Engineer: The site on this CerR family C-terminal domain-containing protein from Cohaesibacter mixes greasy side chains with charged and polar ones, across helices and a loop. A nanobody has to cover the former without stranding the latter away from water or a partner.

The target sequence is: MAQSRADTTKENLIRAAFFLFAERGFEATSTREIAQRAKTNIASINYHFGGKAGLRLACAETIVARLDRLRGHPEAISLPPSLDAPQTRFEASMLRQAIIVLSIEEADTIMRFMIREAHAKGAVFEHIYAHFFNPTFLLFYQLFLEATGREDDDADREELKVAIFSLISILAYFRIGEPVILKHQNWPAYGPEQTGIILRVMQGNIRSIIDNYRRKT

The starting nanobody is: EVKLVESGGGLVQPGGSLRLSCAASGRNFFVIIMGWYRQTPGKQRDLVAGIGSDGRADYGDSVKGRFTISRDNTKNTVYLQMNSLKPEDTAVYYCAALFLSLLSFVHTVYWGQGTQVTVSS

Analyst: Every structure and binding outcome here is a computer prediction, not a measurement. In the starting complex, the binder's CDR3 loop lies against target residues including Ile77, Arg96 and Ile99. CDR1 meets the target's Leu95 and Leu199, while CDR2 makes polar contacts with its Gln203, Arg207 and Asp211. Each round is compared with the parent sequence, the best design so far.

Engineer: What does p.Phe105Asp do in CDR3?

Analyst: The predicted effect is strongly negative. Binder Phe105 rests against the target's Leu70, Arg96, Ile99, Ile100 and Ser103, and its backbone hydrogen-bonds to that arginine. With aspartate, no reliable binding arrangement emerges. A small charged group is probably a poor replacement for a ring in this largely nonpolar patch.

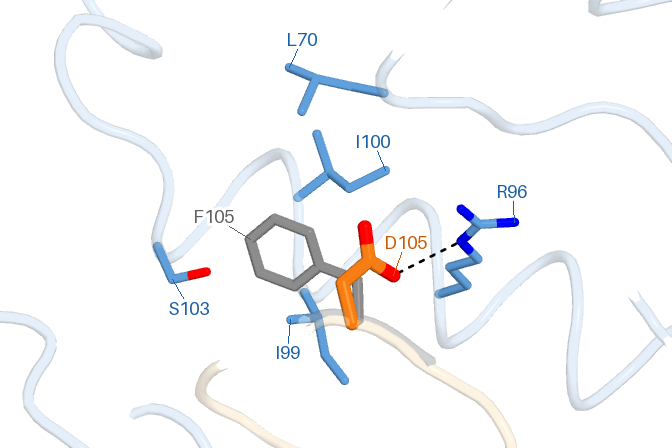
The p.Phe105Asp substitution, with the old side chain gray, the new one orange, and target residues including Leu70, Ile99 and Ile100 blue. Here and below, any dashes link polar atoms that lie close in one sampled model; only those that persist from model to model count as bonds in the text.

Engineer: And p.Gly52His in CDR2?

Analyst: Its predicted effect is also strongly negative. Binder Gly52 only grazes target Gln203 and Arg207, and the histidine variant cannot be placed with confidence. There may be no room for a ring here.

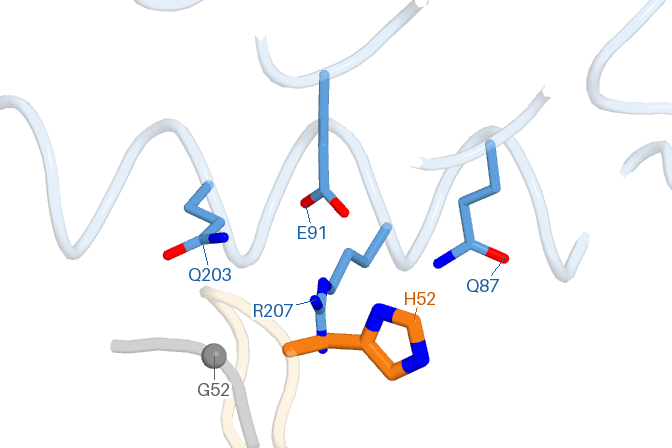
The p.Gly52His variant laid onto the earlier pose, near target Gln87, Glu91, Gln203 and Arg207.

Engineer: What about p.Phe30Leu in CDR1?

Analyst: A large negative effect is predicted. Binder Phe30 lies against target Leu199 and Arg200, whereas leucine leaves the docking uncertain. Both are hydrophobic, which suggests that the ring's size or flat face matters.

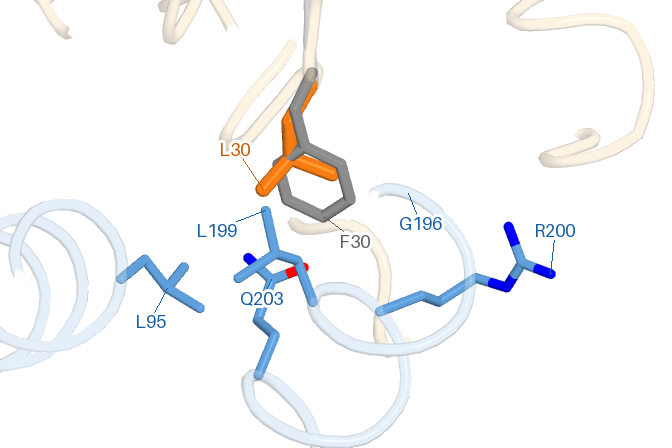
The p.Phe30Leu substitution beside target Leu95, Leu199 and Arg200.

Engineer: How does p.His107Trp fare in CDR3?

Analyst: The predicted effect is neutral, so the start remains the parent sequence. Binder His107 touches target Ile77, Ala92 and Arg96 and hydrogen-bonds to the alanine's backbone. Tryptophan keeps the packing and adds target Pro74 but loses the bond, perhaps an even trade.

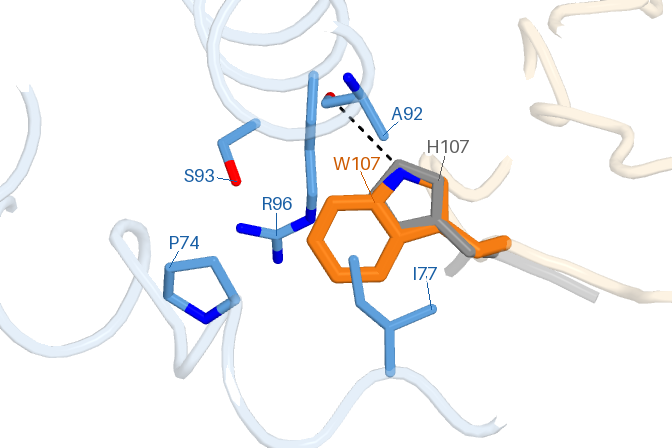
The p.His107Trp substitution with target Pro74, Ile77, Ala92 and Arg96.

Engineer: And p.Leu102Tyr, in the same loop?

Analyst: The predicted effect is positive, and this becomes the parent sequence. Leucine contacts target Ile99 and Pro192; tyrosine keeps both and also reaches Thr195 and Leu199. The longer side chain probably covers more of the helical surface.

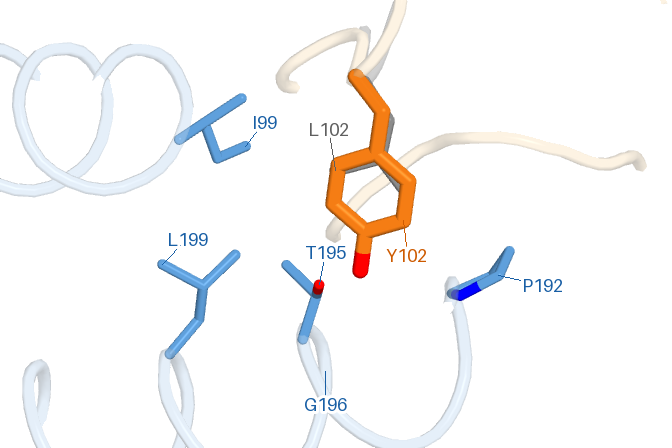
The p.Leu102Tyr substitution among target Ile99, Pro192, Thr195 and Leu199.

Engineer: What happens with p.Leu100Tyr and p.Val109Tyr together in CDR3?

Analyst: The pair has a strongly negative predicted effect. At binder position 100, tyrosine keeps target Arg96 and Ile99 but loses Leu95. At 109, it adds target Leu83 to the existing Pro80 contact. Binder Ile32 also separates from target Ala92. The extra bulk may disturb the fit, but neither substitution can be blamed alone.

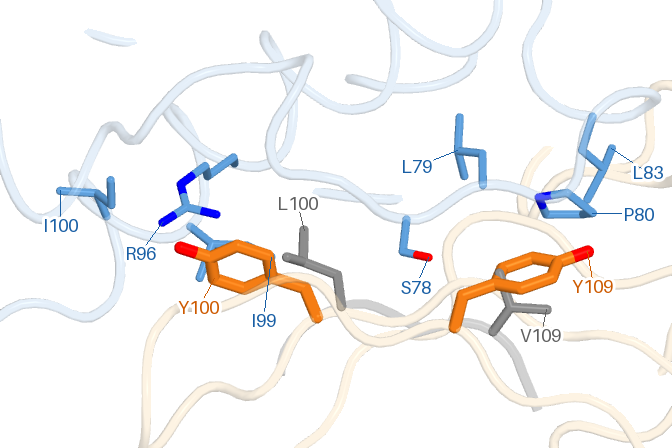
The p.Leu100Tyr and p.Val109Tyr substitutions with target Pro80, Leu83, Arg96 and Ile99.

Engineer: What does p.Tyr102Trp give?

Analyst: A negative predicted effect, so tyrosine stays. Tryptophan retains target Ile99, Pro192 and Thr195 but loses Leu199, and binder Arg56 loses a hydrogen bond to the backbone of target Arg207. Across leucine, tyrosine and tryptophan, shape seems to count for more than size.

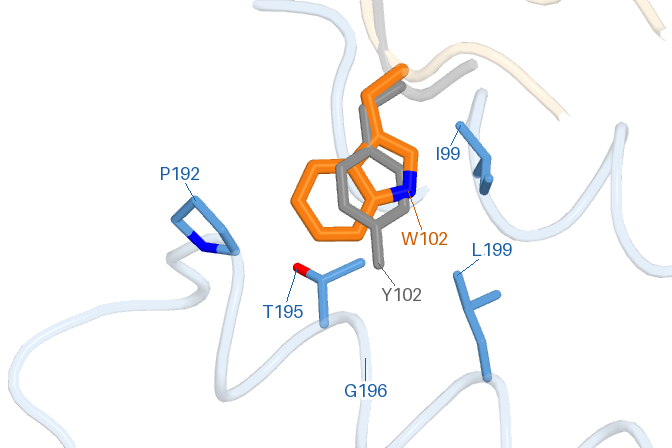
The p.Tyr102Trp substitution near target Ile99, Pro192, Thr195 and Leu199.

Engineer: How about p.Phe105Pro?

Analyst: The effect is predicted to be negative. Proline preserves the backbone hydrogen bond to target Arg96 and contact with Ile99 and Ile100, but gives up the target's Leu70, Ser103 and Ile104. Contacts gained by binder Phe30 and Asp54 apparently do not compensate. A small nonpolar residue seems to suit this patch better than aspartate, while covering less than phenylalanine.

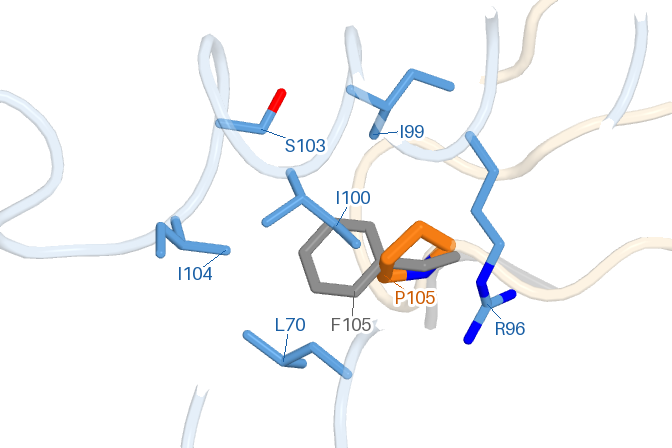
The p.Phe105Pro substitution with target Leu70, Arg96, Ile99, Ile100 and Ile104.

Engineer: And p.His107Pro?

Analyst: Essentially no change is predicted, and it is not carried forward. Proline keeps target Ile77 and Arg96 but loses both the packing and the hydrogen bond with Ala92, suggesting that those are dispensable.

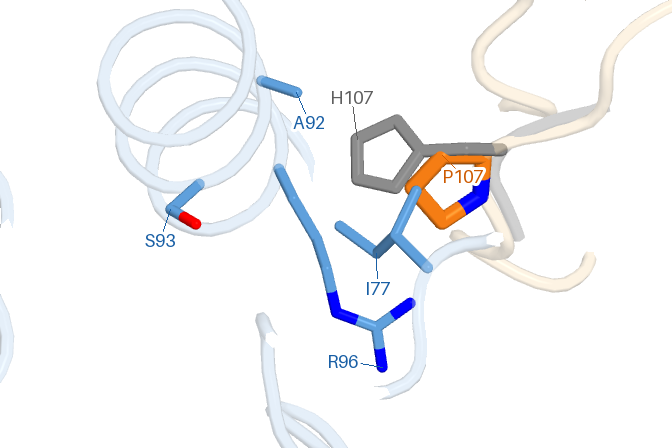
The p.His107Pro substitution beside target Ile77, Ala92 and Arg96.

Engineer: What comes of combining p.Val31Pro in CDR1 with p.His107Val?

Analyst: Together they have a positive predicted effect, and both enter the parent sequence. Binder Val107 keeps target Ile77 and Arg96, loses Ala92, and forms backbone-to-backbone hydrogen bonds with target Ala76 and Ser78. Binder Trp111 leaves target Pro80. Valine favors an extended backbone, which may help it pair with the target loop. Position 31 has no stable target contact before or after, though proline could stiffen CDR1. The credit cannot be divided.

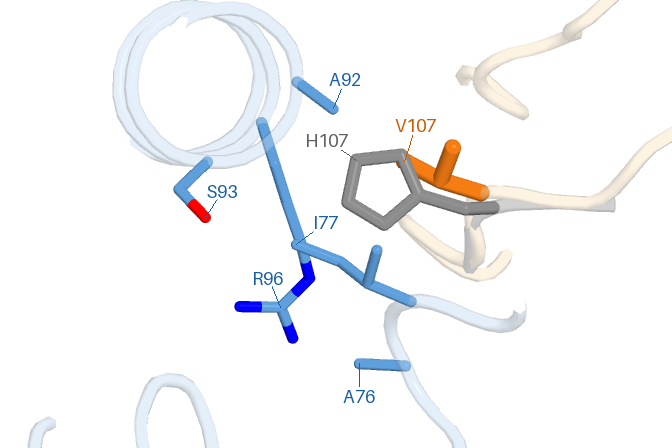
The p.His107Val substitution with target Ala76, Ile77, Ala92 and Arg96.

Engineer: What about p.Ile33Val in CDR1 with p.Val107Pro?

Analyst: This round's predicted effect is negative. Binder position 107 keeps target Ile77 but loses Arg96 and both backbone bonds, plausibly because proline lacks an amide hydrogen and restricts the chain. Position 33 only brushes the target either way, and binder Tyr102 loses target Pro192. Either substitution could contribute.

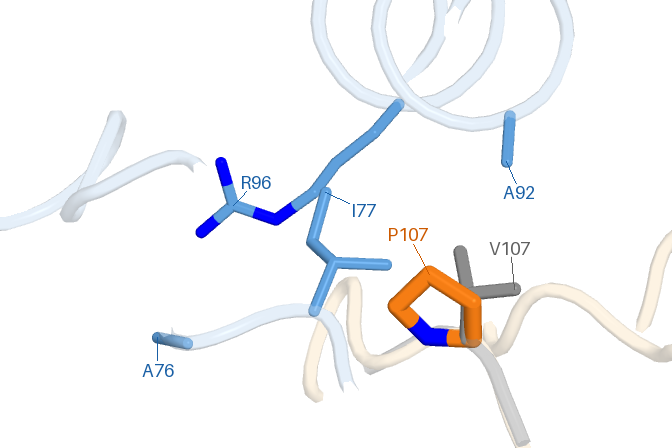
The p.Val107Pro substitution near target Ala76, Ile77 and Arg96.

Engineer: How does p.Ser53Gln do in CDR2?

Analyst: It is predicted to be neutral. Glutamine maintains the contact with target Arg200 and the backbone hydrogen bond to Gln203. Serine's side-chain bond to target Gln203 disappears, possibly offset by a new one from the backbone of binder Asp54.

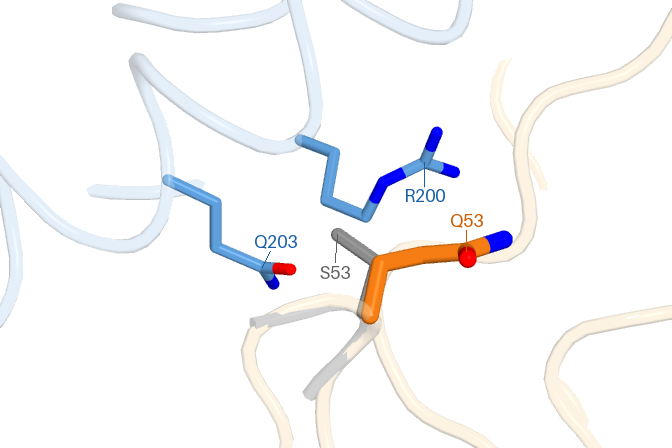
The p.Ser53Gln substitution beside target Arg200 and Gln203.

Engineer: And p.Ser53Glu?

Analyst: Again the predicted effect is neutral, and serine stays. Glutamate exchanges the side-chain bond to target Gln203 for a salt bridge with Arg200. Other contacts shift both ways, with binder Val107 losing its bond to target Ser78. The salt bridge may simply repay those losses and the cost of taking water from the charges.

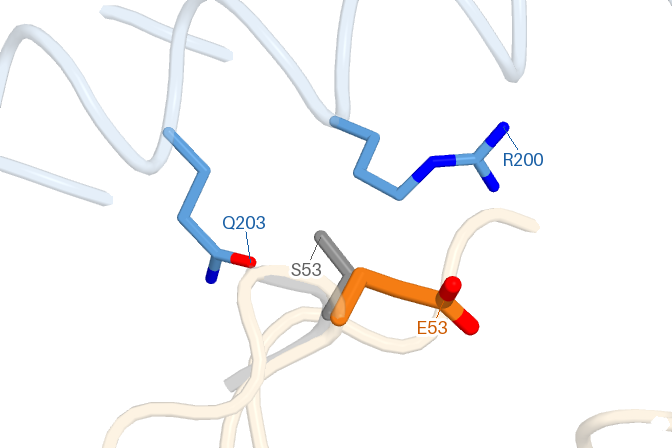
The p.Ser53Glu substitution with target Arg200 and Gln203.

Engineer: What does p.Leu100Trp do?

Analyst: The predicted effect is large and negative. Binder Leu100 nestles against target Leu95, Arg96 and Ile99, while tryptophan yields no dependable complex. The space probably cannot take a large ring, which also fits the earlier round containing p.Leu100Tyr.

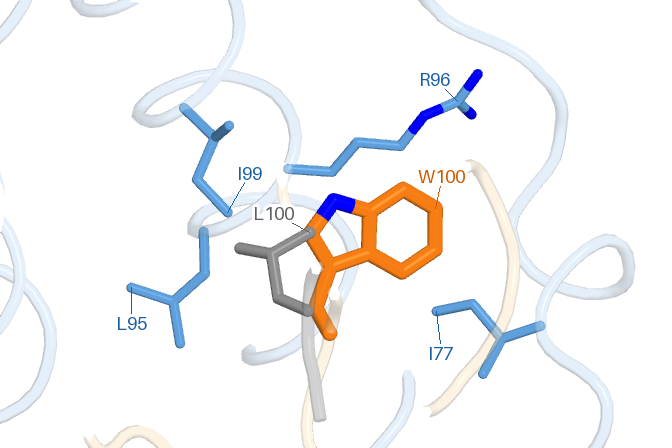
The p.Leu100Trp substitution among target Ile77, Leu95, Arg96 and Ile99.

Engineer: And p.Ile32Tyr in CDR1?

Analyst: A strongly negative effect is predicted here too. Tyrosine keeps target Ala92, Leu95 and the backbone bond to Gln203, but loses Glu91. Binder Phe105 stops packing against target Arg96, although that also happens in the neutral position 53 variants. Crowding is possible, but the contacts do not explain so large a drop.

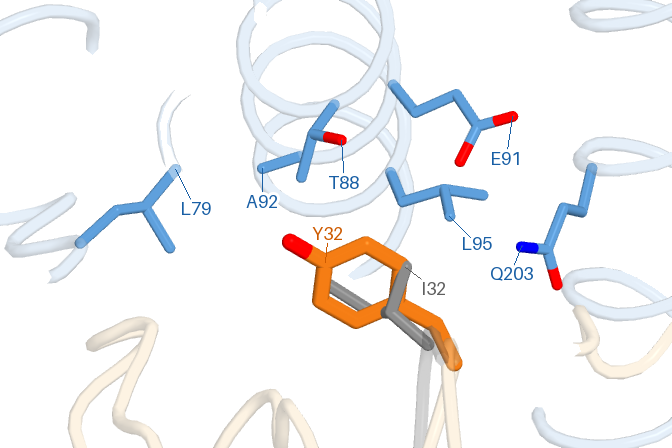
The p.Ile32Tyr substitution near target Glu91, Ala92, Leu95 and Gln203.

Engineer: What follows from p.Asp54Gly in CDR2?

Analyst: Its predicted effect is negative. Binder Asp54 sits against target Gly204 and forms a salt bridge with Arg207, whereas glycine hardly reaches the target. Hydrogen bonds from binder Ser53 to target Gln203 and from binder Arg56 to target Ser208 also vanish, so the aspartate may help organize its neighbors.

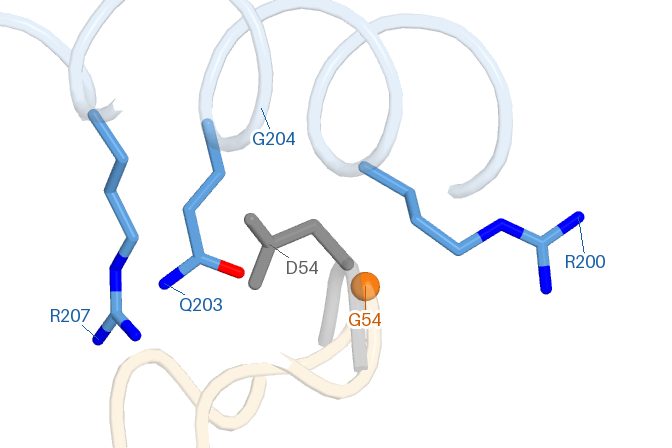
The p.Asp54Gly substitution with target Gln203, Gly204 and Arg207.

Engineer: How about p.Phe99Ile in CDR3?

Analyst: The predicted effect is positive, and it joins the parent sequence. Neither side chain touches the target consistently. Elsewhere, binder framework residue Asn73 now meets target Arg200, and binder Tyr102 hydrogen-bonds to the backbone of target Gly196. The benefit may be indirect, through how the loop settles.

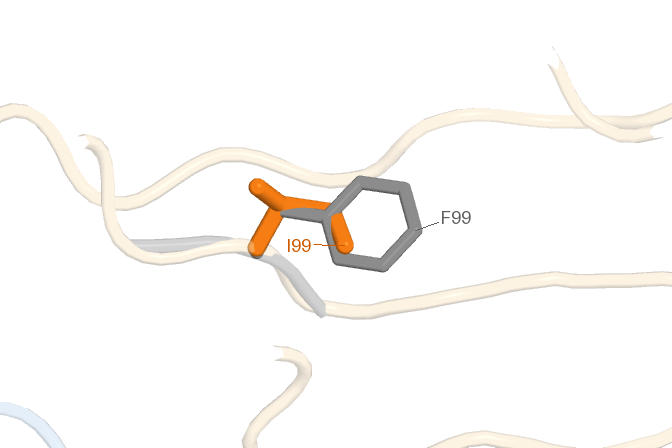
The p.Phe99Ile substitution, with no target residue close enough to draw.

Engineer: Which design is best overall?

Analyst: The one carrying p.Val31Pro, p.Phe99Ile, p.Leu102Tyr and p.His107Val. Against the start, their combined predicted effect is strongly positive, and the interface is modelled with confidence.

Its sequence is: EVKLVESGGGLVQPGGSLRLSCAASGRNFFPIIMGWYRQTPGKQRDLVAGIGSDGRADYGDSVKGRFTISRDNTKNTVYLQMNSLKPEDTAVYYCAALILSYLSFVVTVYWGQGTQVTVSS

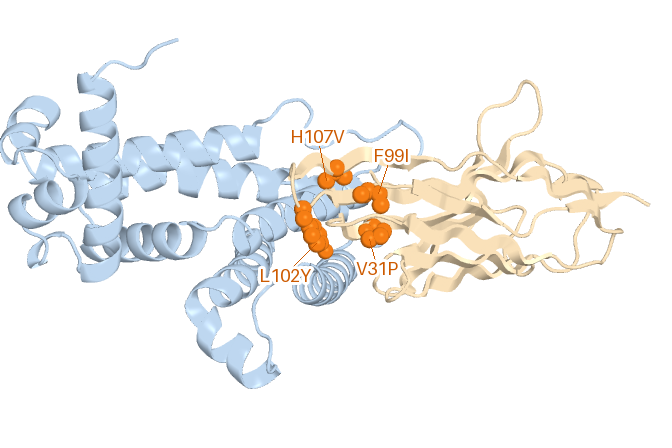
The whole final complex, with the target pale blue, the binder pale orange, and side chains that differ from the start as orange spheres.

Engineer: So what does this target want from a binder?

Analyst: The predictions favor a closely fitted hydrophobic core on the binder: aromatic Phe30, Tyr102 and Phe105, with aliphatic Ile32 and Leu100. Beside it, they favor a polar CDR2 with a tiny Gly52 and an acidic Asp54 facing target Arg207, while position 53 accepts serine, glutamine or glutamate. Binder position 107 tolerates several residues, but the preferred design has valine there, pairing its backbone with the target loop, along with Pro31 and Ile99 outside direct contact.

They disfavor large rings at binder positions 32 and 100, histidine at 52, tryptophan at 102, leucine at 30, aspartate or proline at 105, and removal of the side chain at 54.